# Substitutions in a minibinder against a Pseudomonas Knr4/Smi1-like protein

The target is a Knr4/Smi1-like domain-containing protein from Pseudomonas, possibly a single domain of it: MELKIVGQISAPPIEATTSLERYCRVKLPQDFIEFLQYGNGGIPEKNLFMHEGTDRLIERFLPVMLDPNSEDIGEYDISVVMTALDSRLGDDPDEIGCKLIPFAALFSGDFLCLDFRKNAECPEVVLWDHNQSDDFAPHTEPVAPSFADFKTLLFT

The starting design is a 64-residue minibinder: MERLTYEEDKEIRREIRALIKELPKPNPEIAYIVRKIRENDDKDEVLKLLEALKELVEEKKREQ

Here is the predicted structure of the unmutated complex.
């Protein structure tokens, strides 16, 4: 199932996704890699999903870029967002990688993340709450068992 | 090539965290250097990039 996306940039070259995987010490799931081929950094036309009885609004999917300085939306690059959130994405200051990888911004200032904490081969989708998260104390709530399942929750 | 030890990697990451906290909003230039450090285990290259990061952070602090 492909989402209708607007404002996407070019698909990331393999070097960009490899860089992100090395940065985080994870292997990105195939359904997310496939999405990046057509939806990189774009805005879904169906941009609402229901969570805990409330409709949540996606601002945009975060791009994966080889060089975030090359485009105006580079401030939304996954690695740029991860640098800004930093210690608020993990509970272990000694962990070298990162197991919460933001992939979409919500207008609230929250992010949707791929969550590798329970299963590194099959990450689930969680909501990272910016108000309740703190240094080395991320607050997350479950949203979907996979990126592919998350796509089915979107509506207009 | 000389690789980072686990203890060196932890120390570098703590230093990066401290540098990032000195800025209210990381720009893509800062984040790009951070990404290059974190994806890399070549000690000589990481140390050069860390020095570049320190200089860039000081420059950005003066612009605030």
């Amino acid at each position: 199932m492909e989402l209708k996306i607007v404002g996407q940039i070019s698909a990331p070259p393999i070097e960009a996704t490899t860089s992100l995987e090395r940065y985080c010490r994870v292997k990105l799931p195939q359904d997310f890699i496939e999405f990046l081929q057509y939806g990189n950094g774009g805005i879904p036309e169906k941009n609402l999903f229901m969570h805990e009885g409330t409709d949540r609004l996606i601002e945009r999917f975060l791009p994966v870029m080889l060089d975030p300085n090359s485009e105006d939306i580079g401030e939304y690059d996954i690695s740029v967002v991860m640098t800004a959130l930093d210690s608020r994405l993990g509970d272990d200051p000694d962990e070298i990688g990162c197991k919460l990888i933001p992939f979409a911004a919500l207008f609230s200032g929250d992010f949707l993340c791929l969550d590798f904490r329970k299963n590194a081969e099959c990450p689930e989708v969680v909501l990272w709450d910016h108000n309740q998260s703190d240094d080395f104390a991320p607050h997350t709530e479950p949203v979907a068992p996979s990126f592919a399942d998350f796509k089915t929750l979107l509506f207009t | 090539m000389e690789r980072l030890t686990y203890e060196e990697d932890k120390e570098i990451r703590r230093e990066i965290r401290a540098l990032i906290k000195e800025l209210p909003k990381p720009n893509p230039e800062i984040a790009y250097i951070v990404r290059k450090i974190r994806e890399n285990d070549d000690k000589d290259e990481v140390l050069k990039l860390l020095e570049a990061l320190k200089e860039l952070v000081e420059e950005k602090k003066r612009e605030q």

Binder helix 1 lies along target loops that carry D86, P93, D94, I96, D135 and F136. Helix 2 and the loop before it cover a largely helical surface formed by target S19, R22, Y23, residues 65–68 and residues 75–84. All structures and outcomes here are computed predictions, untested by experiment. Each variant is built on and compared with the reference, the best design up to that point.

## Helix 2 and the target surface around Y23

R35K is predicted to be deleterious. Binder R35, in helix 2, forms a salt bridge with target D77 and hydrogen bonds to the backbone of M65 and L66. Lysine still lies against target Y23 and S79 and bonds to M65, but loses D77 and L66. Its single amine probably cannot span the partners that arginine's broad guanidinium group reaches.

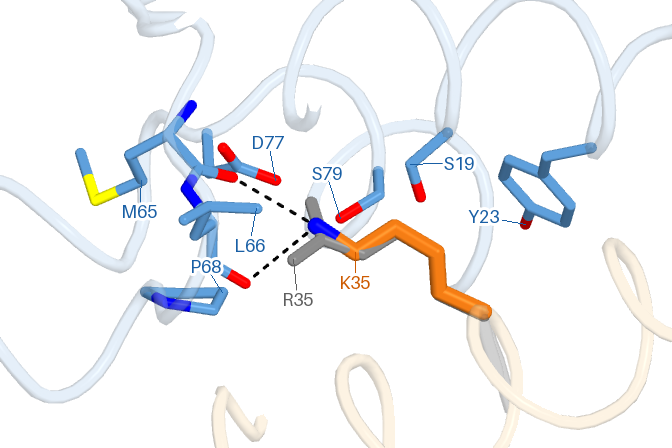
R35K near target M65, L66 and D77, with the old side chain in gray, the new one in orange and target residues in blue. Here and below, any dashes link polar atoms that lie close in one sampled model; the text follows the consensus of the predictions, so the two can differ.

V34L makes the design far less likely to bind, by the model. Binder V34 only grazes target Y23 and T83, and with leucine no reliable complex is predicted. There may be too little room for a longer side chain here.

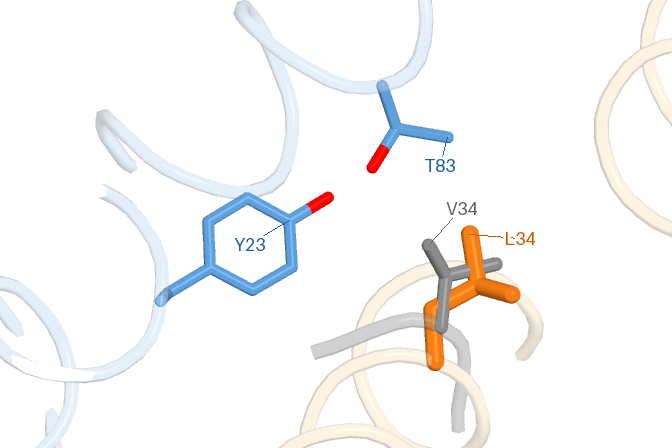
V34L with target Y23 and T83.

Combining R13K in helix 1 with R35K is predicted to be deleterious. Binder K13 still touches target I96 but lacks arginine's hydrogen bond to its backbone. K35 now bonds to both target M65 and L66 but leaves Y23, and binder A31 leaves target T83. Both K35 variants lack the D77 salt bridge, which suggests that it matters.

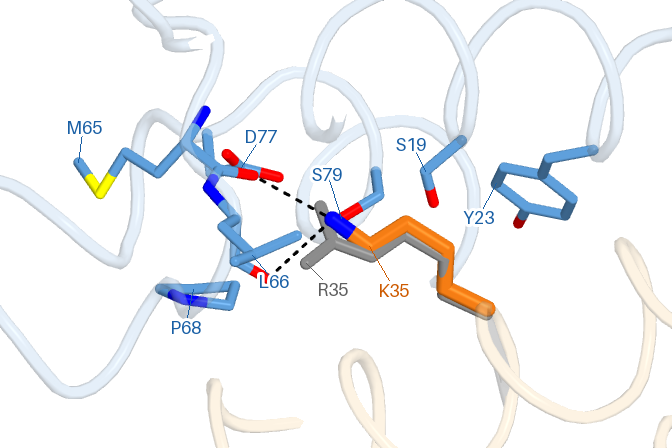
R35K with target Y23, M65, L66, D77 and S79.

The variant carrying Y6E in helix 1 and R38K in helix 2 is more likely to bind, by the model, and becomes the reference. Binder Y6 rests on target I96, whereas E6 has no stable partner. K38 stays against target Y23 and keeps the main-chain hydrogen bond to R25, but loses arginine's hydrogen bond to Y23. Binder R13 also loses its bond to the target I96 backbone. These losses do not explain the gain, and neither substitution can be credited alone.

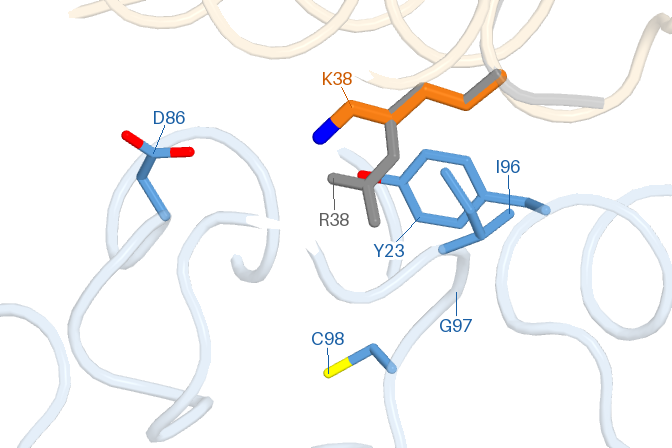
R38K with target Y23, D86 and I96.

A31Y with V34Q is predicted to be strongly deleterious. In the reference, binder A31 fits against target V80 and T83, and V34 touches T83. The variant yields no dependable binding geometry. Both new side chains are larger, so crowding against this target helix is plausible, as with V34L.

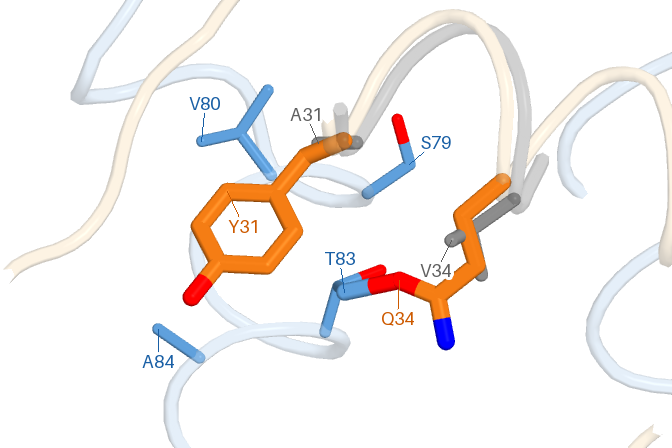
A31Y and V34Q with target S79, V80, T83 and A84.

## The flanks of the site, near target I96, P68 and R22

With K10N and Y32K, the design is much less likely to bind, by the model. Binder position 10, in helix 1, trades its contact with target D94 for one with I96 and a hydrogen bond to R25. In helix 2, the Y32 ring lies on target P68, a typical aromatic–proline pairing, whereas lysine only brushes N69. Binder D9 loses target I96, and binder I20 and P26 lose target T83.

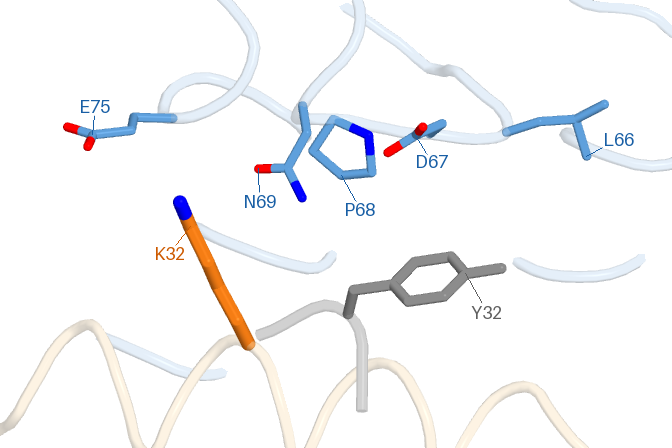
Y32K with target D67, P68 and N69.

P26V with E39F is also predicted to be strongly deleterious. Valine in the binder loop retains proline's contacts with target T83 and A84. In helix 2, phenylalanine cannot replace glutamate's hydrogen bond to target S19, and it loses R22 entirely. Binder R35 slips off target Y23 and S79. Either the lost polar anchor or a less rigid loop could be responsible.

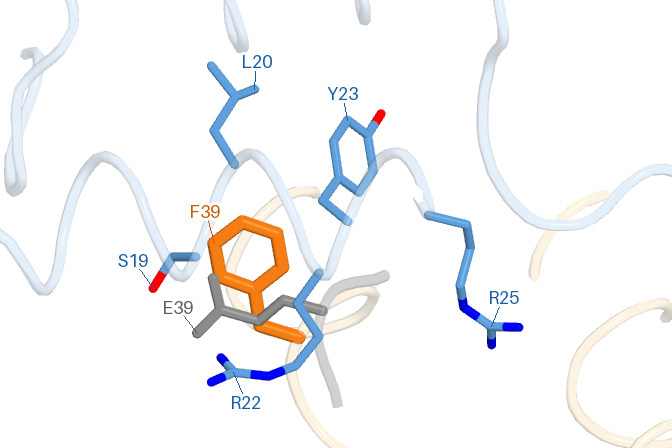
E39F with target S19, R22 and Y23.

Pairing I20H with Y32K leaves the design far less likely to bind, by the model. The reference places binder I20, in helix 1, against target T83 and Y32 against P68. Both give way to more polar side chains, and the model cannot place the binder with confidence, so their separate effects are unknown.

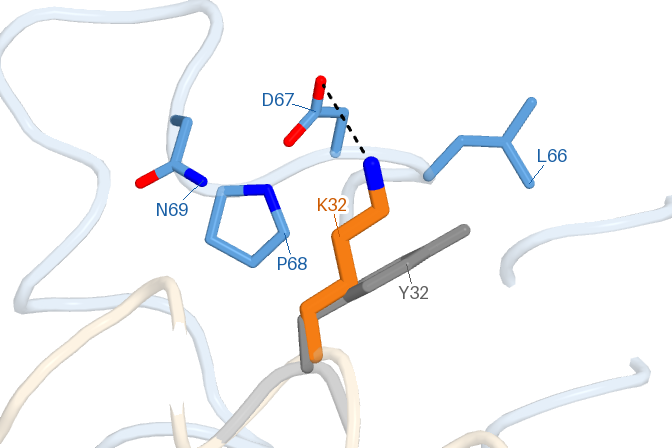
Y32K with target L66, D67, P68 and N69.

On its own, K10N is predicted to be strongly deleterious, so it could account for the earlier K10N/Y32K result. Binder N10 again abandons target D94 for R25 and I96. In both variants, binder R13 gains a hydrogen bond to the target Y23 backbone and D9 leaves I96. Here binder K38 also loses its bond to target R25. A long, positive side chain facing the acidic loop may keep helix 1 in register.

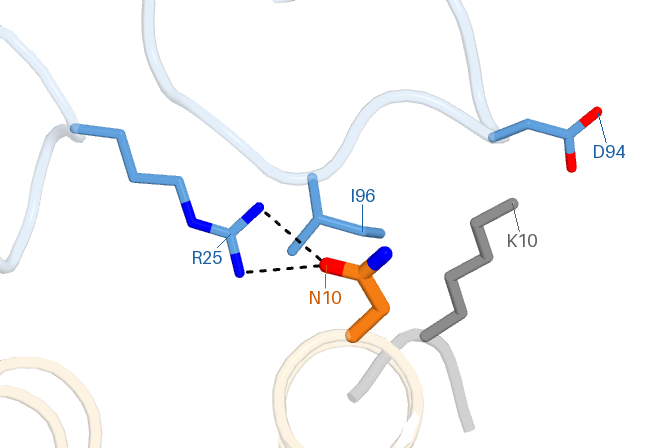
K10N with target R25, D94 and I96.

The model finds Y32H with E39D much less likely to bind. Binder H32 touches target D67 as well as P68. D39 keeps the hydrogen bond to target S19 and gains a salt bridge with R22, but loses Y23 and its main-chain bond to R22. Binder P26 leaves target T83, and K38 loses its bond to target R25. The shorter acid may pull helix 2 out of position, although H32 could also contribute.

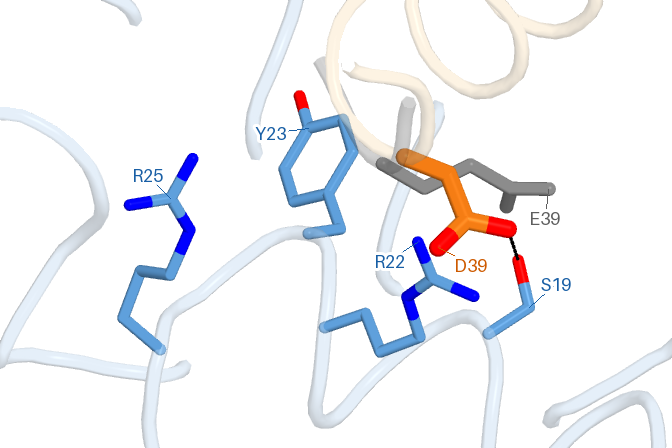
E39D with target S19, R22, Y23 and R25.

## Target loops near D94 and D86, and the helix at T83

R14K is predicted to be neutral, and the reference stands. Binder R14, in helix 1, forms a salt bridge with target D94, while lysine makes no lasting contact. This bridge appears dispensable, as solvent-exposed ion pairs often are.

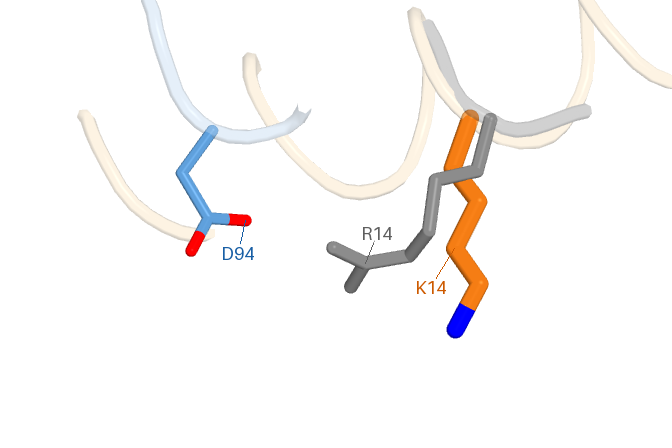
R14K with target D94.

R17A, by contrast, is less likely to bind, by the model. Binder R17 extends from helix 1 across target D86 and F136 and hydrogen bonds to the P93 backbone. Alanine retains only a marginal contact with D86, suggesting that arginine's reach and hydrogen bonding are useful here.

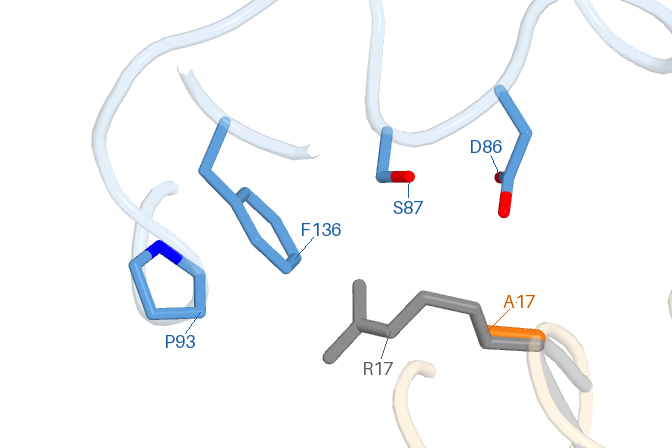
R17A with target D86, P93 and F136.

A strongly deleterious effect is predicted for A31V with K38Y. Binder V31 adds target S79 to the V80 and T83 contacts, while Y38 stays on target Y23 but loses the main-chain bond to R25. Binder P28, Y32 and E39 lose target E75, P68 and Y23, respectively. Changes along the length of helix 2 suggest that added bulk at either position displaces it.

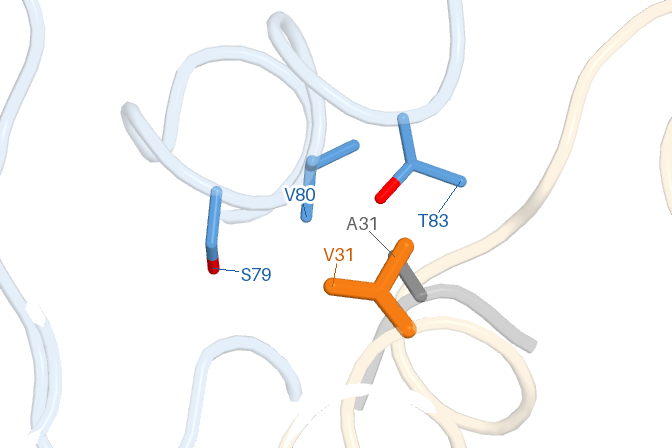
A31V with target S79, V80 and T83.

D9A with R13S is about as likely to bind as the reference, by the model, and is not kept. Binder A9 still touches target I96 but gives up aspartate's salt bridge with R25. S13 loses I96, but also removes a positive charge close to target R25. The lost attraction and the relieved repulsion may cancel.

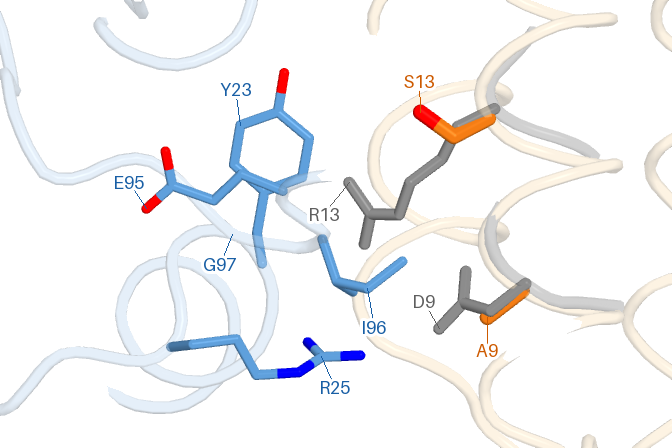
D9A and R13S with target R25 and I96.

R17K with I20V is predicted to be strongly deleterious. Binder K17 forms a salt bridge with target D86 and a hydrogen bond to S87, but, like alanine, misses P93 and F136. V20 still touches target T83. In helix 2, binder P28, K38 and E39 lose their links to target E75, R25 and Y23, respectively. The new polar contacts do not appear to compensate, though I20V may share in the loss.

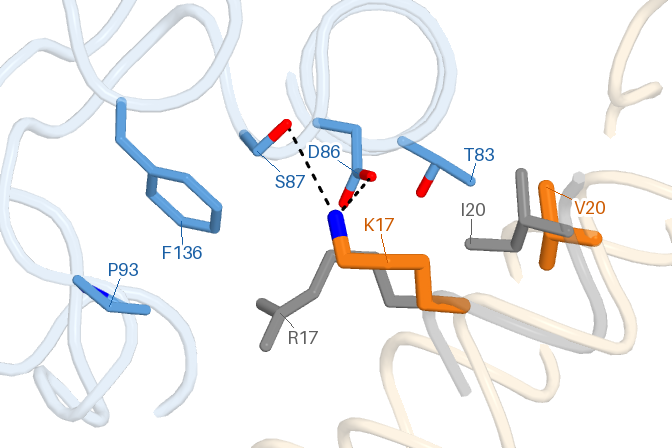
R17K and I20V with target T83, D86, S87, P93 and F136.

## The start of helix 2 and the target patch around P68

P28V is predicted to be beneficial and joins the reference. Binder P28 contacts target P68 and E75. Valine keeps these and also reaches N69 and V80, although binder I20 loses target T83. The branched, nonpolar side chain probably fills this patch more completely.

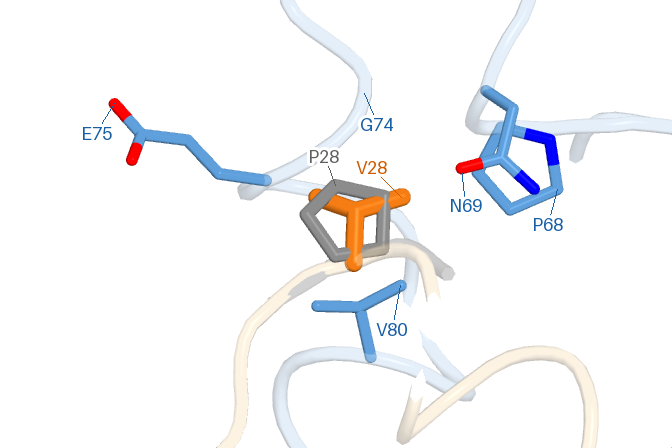
P28V with target P68, N69, E75 and V80.

V28S with Y32F is less likely to bind than this new reference, by the model. Binder S28 hydrogen bonds to target N69 but gives up the packing against P68, E75 and V80. F32 stays on target P68 but loses D67. The result fits a preference for nonpolar bulk at position 28, though the missing tyrosine hydroxyl may also matter.

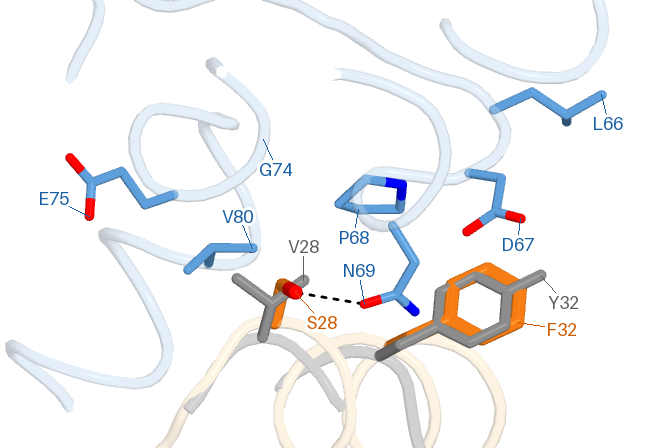
V28S and Y32F with target D67, P68, N69, E75 and V80.

## The interface as a whole

The best design carries Y6E, P28V and R38K. It has a confidently predicted interface and is far more likely to bind than the starting design, by the model.

Its sequence is: MERLTEEEDKEIRREIRALIKELPKPNVEIAYIVRKIKENDDKDEVLKLLEALKELVEEKKREQ

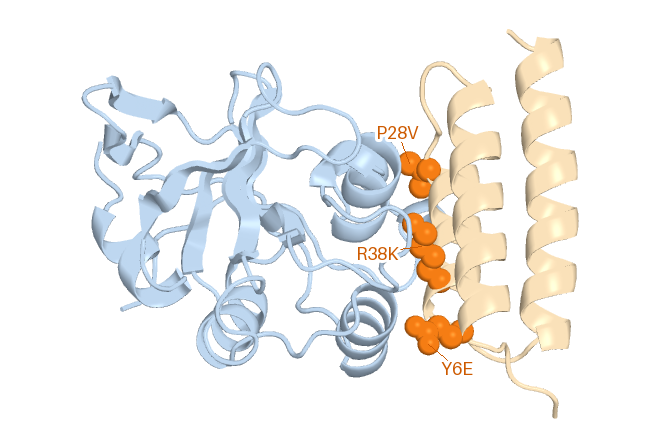
The final complex, with the target in pale blue, the binder in pale orange and side chains that differ from the start as orange spheres.

The predictions favor a close-fitting helix 2, with arginine at binder position 35 to reach target D77 and the M65–L66 backbone, and valine at 28 between target P68 and V80. Small side chains, A31 and V34, suit the target helix bearing T83. Binder Y32 on target P68 and E39 beside target S19 and R22 are best retained, although both were changed only alongside other positions. In helix 1, the predictions favor lysine at 10 toward target D94 and arginine at 17 toward target P93 and F136, while positions 9, 13 and 14 appear more tolerant. They argue against added bulk facing target T83, shorter side chains at binder positions 10, 17 and 35, and trading established packing for a new hydrogen bond or salt bridge.